Nanobody edits against a probable YiiD acetyltransferase

The target was galactoside O-acetyltransferase, probable YiiD, from Gammaproteobacteria, possibly a single domain of it.

Target sequence: MERYYQFRWEMLRKPLHQPKGSERDAWDAMAHHQMVVDEEGNLVAVGRLYINADNEASIRFMAVDPSVQEKGLGTLMAMTLESVARQEGVKRVTCSAREDAVEFFAKLGFVSQGEITTPQTTPVRHFFDD

Starting nanobody, numbered sequentially along the chain: QVQLQESGGGLVQAGGSLRLSCAASGSIFEIVAMGWYRQAPGKEREFVATILGEGYTLYADSVKGRFTISRDNAKNTVYLQMNSLKPEDTAVYYCAVYALIRNRFLELKMYWGQGTQVTVSS

Folding the sequences together gives this model.
Amino acid sequence: MERYYQFRWEMLRKPLHQPKGSERDAWDAMAHHQMVVDEEGNLVAVGRLYINADNEASIRFMAVDPSVQEKGLGTLMAMTLESVARQEGVKRVTCSAREDAVEFFAKLGFVSQGEITTPQTTPVRHFFDD
Amino acid sequence: QVQLQESGGGLVQAGGSLRLSCAASGSIFEIVAMGWYRQAPGKEREFVATILGEGYTLYADSVKGRFTISRDNAKNTVYLQMNSLKPEDTAVYYCAVYALIRNRFLELKMYWGQGTQVTVSS
Repeated sequence: MERYYQFRWEMLRKPLHQPKGSERDAWDAMAHHQMVVDEEGNLVAVGRLYINADNEASIRFMAVDPSVQEKGLGTLMAMTLESVARQEGVKRVTCSAREDAVEFFAKLGFVSQGEITTPQTTPVRHFFDD
Repeated sequence: QVQLQESGGGLVQAGGSLRLSCAASGSIFEIVAMGWYRQAPGKEREFVATILGEGYTLYADSVKGRFTISRDNAKNTVYLQMNSLKPEDTAVYYCAVYALIRNRFLELKMYWGQGTQVTVSS
């Protein structure tokens, strides 16, 4: 778990000058955590799927090491987390997408849900069984 | 440990077709996704196609409509049907398998095949 949280901070929080600890929240204890490792065991990507008590799912803290040559890794991660959600009987998955990621999620079947929030993110949602 | 056996590569004229296969074997808990990447000389490895066990598929824009990925879950085998081949499809094609390794953690480990050469002549 320490490698996992260190990677999340390095990719998502450190570049925004956020302190250690900002990469975690209360939902981590009950979430599905994903990491992708290469053949040598090096961590190359992380993500989280959280399913609340109302059977609503969200993806957060997705990060891929920008130095990794393999393309499509973000796609693989999102699809894998969605597969877990489907196995748990969830009907839809939500993510807060930065403007530069909206097209990525749209290719995966996510649909914008309207308002841009602060910081500049838009909730996107994929409804299973469209 | 997962072992991958690729086959089906070769030389083909432009407009032709090839079908690649990749069989996964070994000690695995669950194969979550199977896919194909390719690498032309002097270029970065690029994504081609991926399939999840439920049959959900994704393709790179450059191959959409020409390539079809499919999977036989009973045999842990992925196929790539490549139609309307172009010289720019010339590359080593790598099978990639993503397997769950741990129960407490969705740890996906990537396993790569050795690659199979596809050469498309004009």

All structures and changes in binding described here were computed, and none was measured.

The first mutant changed Y to M at position 98 and E to I at position 107, both in CDR3, and the modelled interface held about level. M98 kept the tyrosine's contact with target L76 and added V36, while I107 lay against target M35 as the glutamate had. Elsewhere, binder D61 lost its salt bridge to target K107. Gains and losses may have cancelled, and the starting design remained the running best.

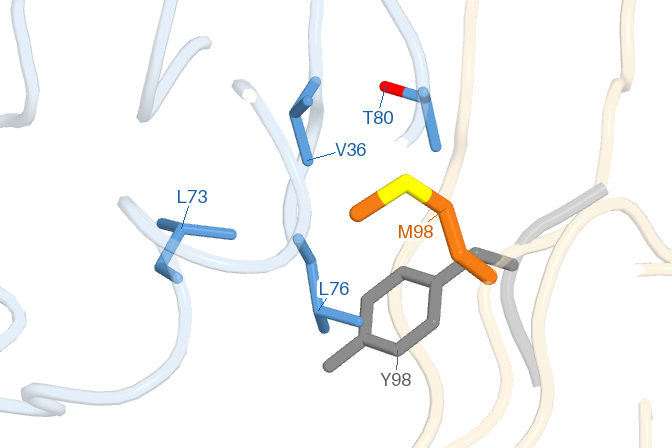
Y to M at position 98 near target V36, L73, L76 and T80, with the old side chain gray, the new one orange and target residues blue. Throughout, dashed lines are the polar contacts of just the one model drawn; the text goes by what most predictions agree on, which may be fewer bonds.

With E to F at position 30 in CDR1 and Y to G at position 56 in CDR2, the modelled interface deteriorated. E30 had made no steady contact, whereas Y56 had rested on target M79. The mutant could not be placed reliably. Losing the ring may have mattered, but the edits were not tested apart.

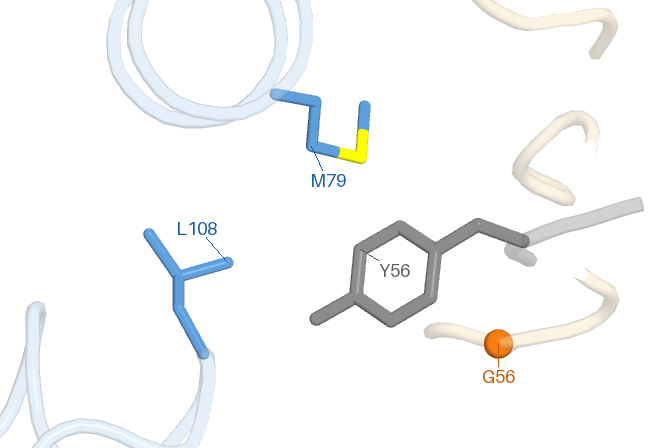
Y to G at position 56, with target M79 and L108.

Next came Y to T at position 111 in CDR3, and the modelled interface deteriorated, leaving no dependable binding arrangement. Y111 had only grazed target E39, so its contacts did not explain this. Perhaps the tyrosine supported the shape of the loop.

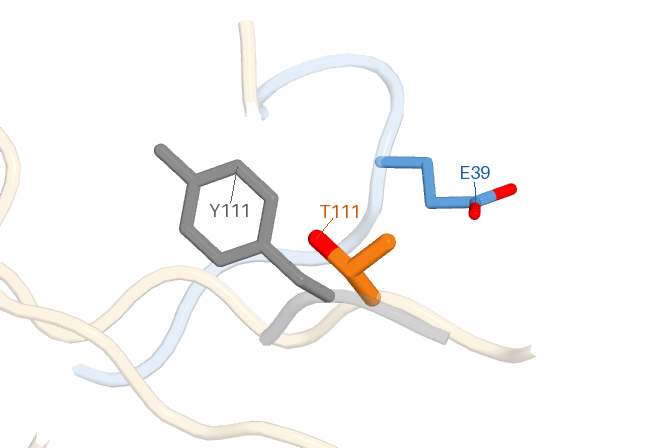
Y to T at position 111, with target E39.

Pairing L to A at position 52 in CDR2 with Y to W at position 111 also made the modelled interface deteriorate. L52 had leaned on target M79, which alanine would struggle to reach, and tryptophan put a larger ring near target E39. The mutant's placement was uncertain, and either edit could have been responsible.

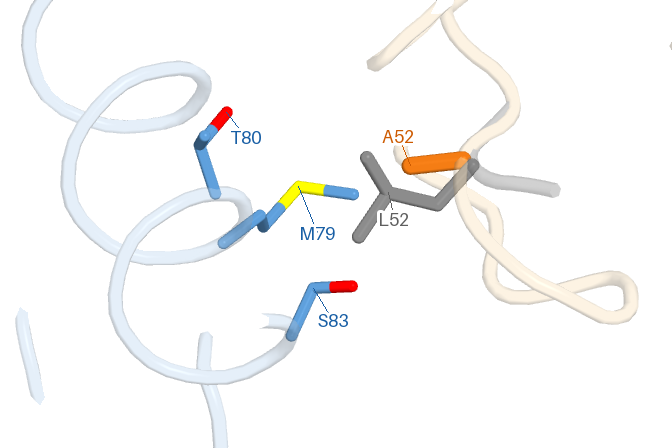
L to A at position 52, laid onto the earlier pose, with target M79, T80 and S83.

After L to D at position 108 and Y to P at position 111, the modelled interface deteriorated and no clear docking emerged. Binder L108 had hydrogen-bonded backbone to backbone with target M35 and V37, like an added strand, with its side chain against V36. Aspartate would put a charge on that greasy surface, and proline could distort the strand's end.

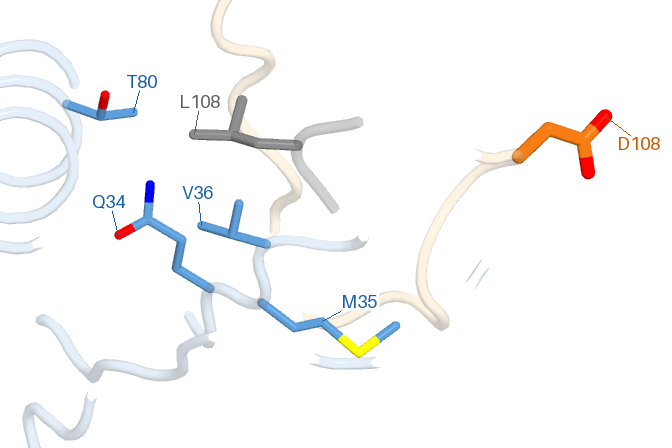
L to D at position 108, laid onto the earlier pose, with target Q34, M35, V36 and T80.

Another CDR3 mutant carried L to A at position 106 and M to S at position 110, and the modelled interface improved. A106 lost the leucine's contact with target V84 and its backbone bond to H33, but kept the bond to M35 and gained one to Q34. S110 gave up packing on target V36 and D38, kept its backbone pairing with V37, and added a side-chain hydrogen bond to that residue's backbone. Smaller side chains may have let the strand settle better, though neither edit could be credited alone. This became the running best.

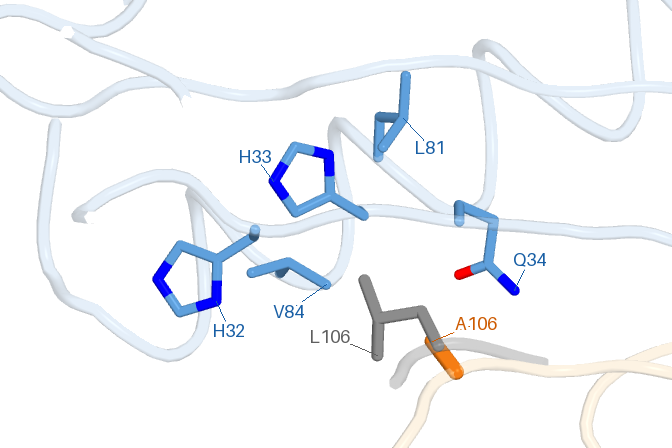
L to A at position 106, with target H32, H33, Q34, L81 and V84.

On that background, S to P at position 110 made the modelled interface deteriorate sharply, with no trustworthy placement. Methionine and serine had both paired with the backbone of target V37. Proline lacks an amide hydrogen, as well as serine's hydroxyl, so it probably broke that pairing.

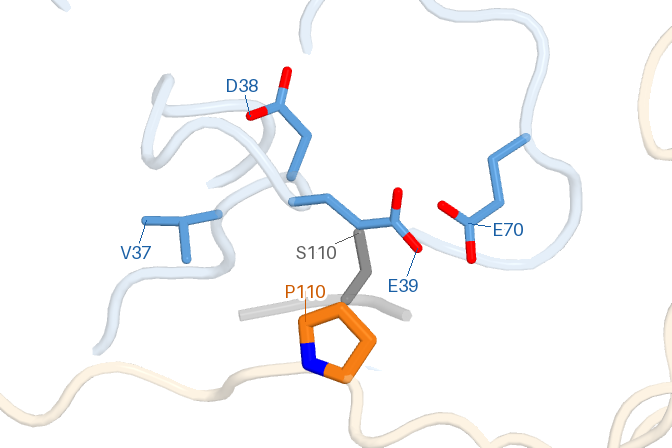
S to P at position 110, with target V37, D38, E39 and E70.

For L to F at position 52, the modelled interface deteriorated. The ring reached beyond target M79 to T75 and L76, but binder T50 lost M79, and binder E54 and Y56 lost hydrogen bonds to target S83 and E82, respectively. The extra bulk seemed to shift CDR2 along the target helix at its neighbours' expense.

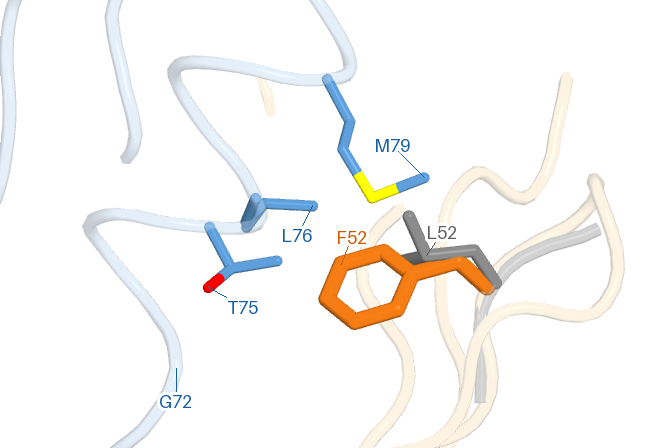
L to F at position 52, the old binder laid onto the new pose, with target G72, T75, L76 and M79.

The modelled interface deteriorated greatly with T to S at position 50 in CDR2 and L to V at position 108. T50 had touched target M79, and binder L108 had covered target Q34 and V36. Each edit removed a carbon and may have loosened the packing, but the predicted arrangement was too uncertain to tell.

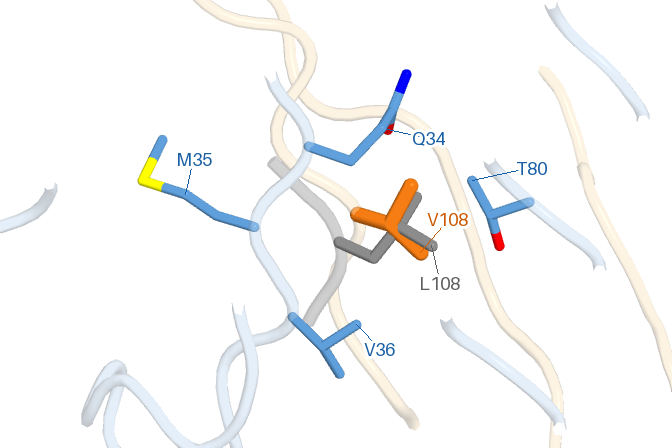
L to V at position 108, with target Q34, M35, V36 and T80.

F to I at position 105 in CDR3, together with L to A at position 108, also brought a large deterioration of the modelled interface. The ring that had met target M1 was gone, as was most of the side chain covering target Q34 and V36, and the mutant found no convincing position. Leucine appeared valuable at 108, although every replacement came with a second edit.

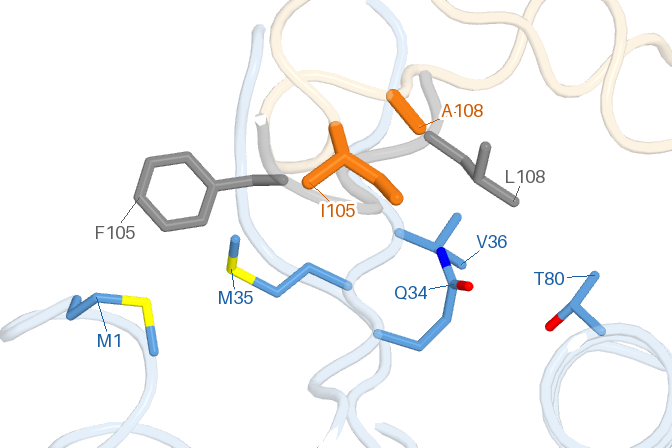
L to A at position 108 and F to I at position 105, laid onto the earlier pose, with target M1, Q34, M35, V36 and T80.

When L to F at position 52 was joined by Y to D at position 111, the modelled interface deteriorated severely and the docking became unreliable. F52 alone, beside target M79, had cost less, so the aspartate probably added to the damage. It might have been repelled by target E39 or left the loop unsupported.

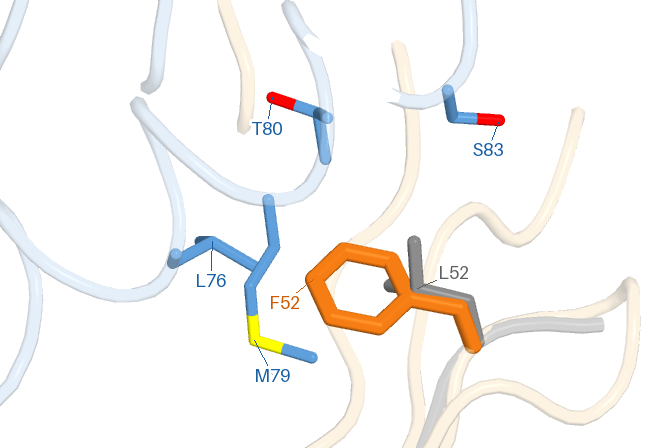
L to F at position 52, laid onto the earlier pose, with target L76, M79, T80 and S83.

With L to F at position 58 in CDR2, the modelled interface improved. The phenylalanine kept the leucine's contacts with target T75, M79 and L108 and also reached target K107. A broad ring probably covered this largely nonpolar patch between helices more fully. In the framework, binder Y37 gained a hydrogen bond to target E70, and binder F47 regained contact with target G72. This mutant became the running best.

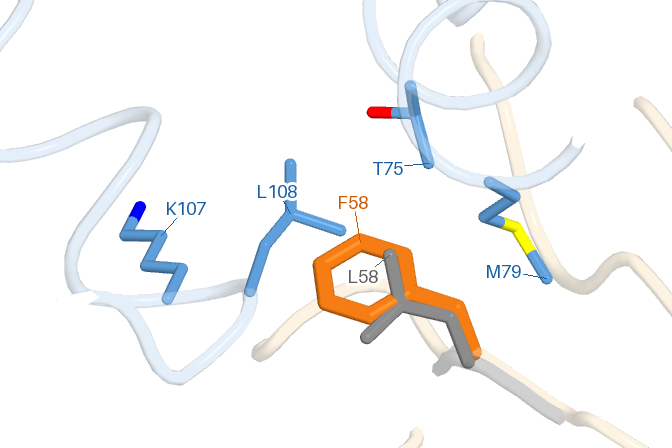
L to F at position 58, with target T75, M79, K107 and L108.

T to V at position 50 and Y to W at position 98 followed, and the modelled interface improved. V50 kept the contact with target M79, with a methyl replacing the hydroxyl, which plausibly suited the methionine. W98 stayed on target L76 but lost the tyrosine's contact with V36 and hydrogen bond to E70. Meanwhile, binder F105 picked up target Y4 and Y5. The contacts did not reveal which edit helped, and both passed into the running best.

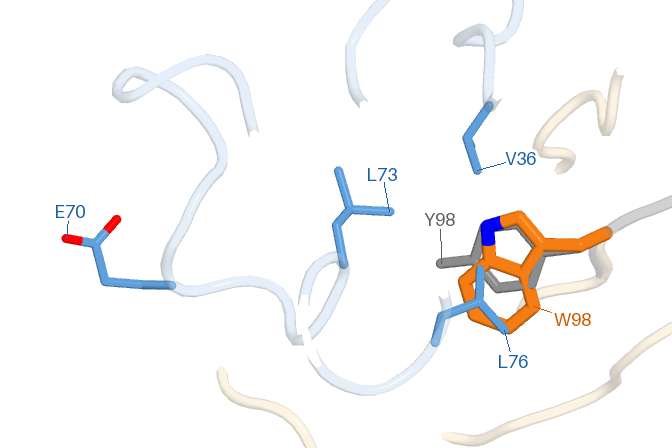
Y to W at position 98, with target V36, E70, L73 and L76.

Changing Y to R at position 56 and F to Y at position 105 made the modelled interface deteriorate. Y56 had by then been lying against target R86 and hydrogen-bonding to it and D130. R56 formed a salt bridge with target E82 and hydrogen bonds to M79 and S83, but lost D130 and brought its positive charge close to R86. Y105 exchanged target Y4 and Y5 for M35. Repulsion or the lost aromatic packing could have outweighed the new bonds.

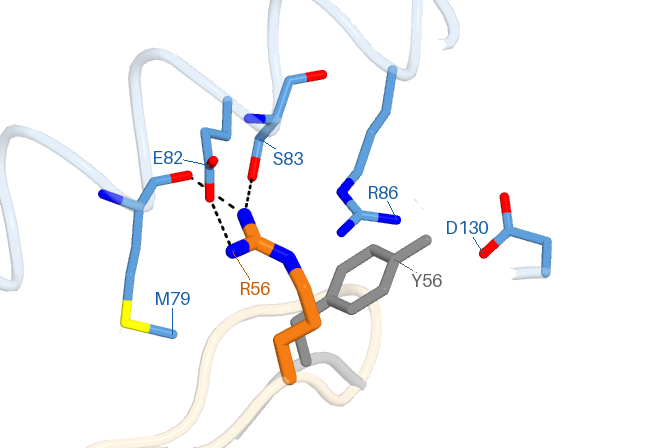
Y to R at position 56, with target M79, E82, S83, R86 and D130.

With L to I at position 52 and Y to K at position 111, the modelled interface deteriorated markedly. Like phenylalanine before it, I52 added target T75 and L76 to M79, while binder E54 lost its bond to target S83. K111, despite its opposite charge, merely brushed target E39, as the tyrosine had. Binder F105 also lost target Y4 and Y5. The two edits' effects could not be separated.

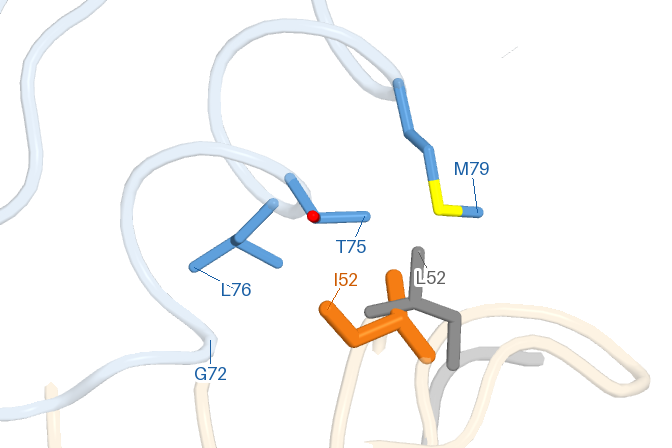
L to I at position 52, the old binder laid onto the new pose, with target G72, T75, L76 and M79.

The best design overall therefore carried V50, F58, W98, A106 and S110. Its modelled interface was confidently predicted and greatly improved over the start.

Final sequence: QVQLQESGGGLVQAGGSLRLSCAASGSIFEIVAMGWYRQAPGKEREFVAVILGEGYTFYADSVKGRFTISRDNAKNTVYLQMNSLKPEDTAVYYCAVWALIRNRFAELKSYWGQGTQVTVSS

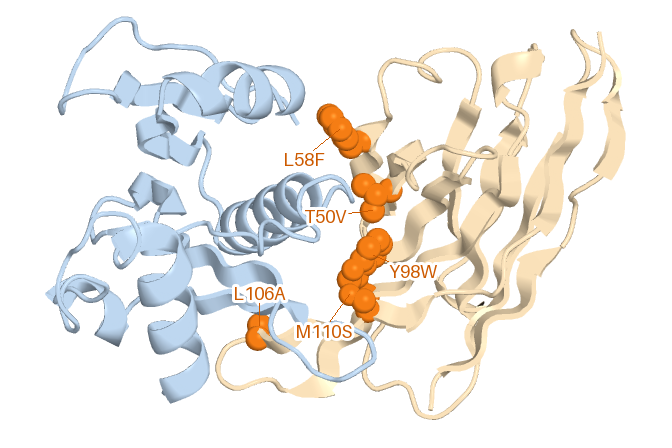
The final complex, with the target pale blue, the binder pale orange and side chains that differ from the start as orange spheres.

For this target, the predictions favored a CDR3 that paired its backbone with the target strand from H33 to V37. That stretch did best with small alanine and serine at binder positions 106 and 110, and leucine at 108 against target V36. Binder F105 covered the target's N-terminal residues, and Y111 was worth keeping despite making little contact.

On the target's helices, the predictions favored nonpolar side chains of the proper size: binder V50, L52 and F58 around target M79, and W98 on target L76. At the rim, binder E54 met target S83, Y56 met target R86 and D130, and D61 met target K107.

The predictions disfavored proline at binder position 110 and replacements for L52 or Y111. With less certainty, because the edits came in pairs, they also disfavored a smaller or charged residue at 108, replacing F105, and glycine or a positive charge at 56.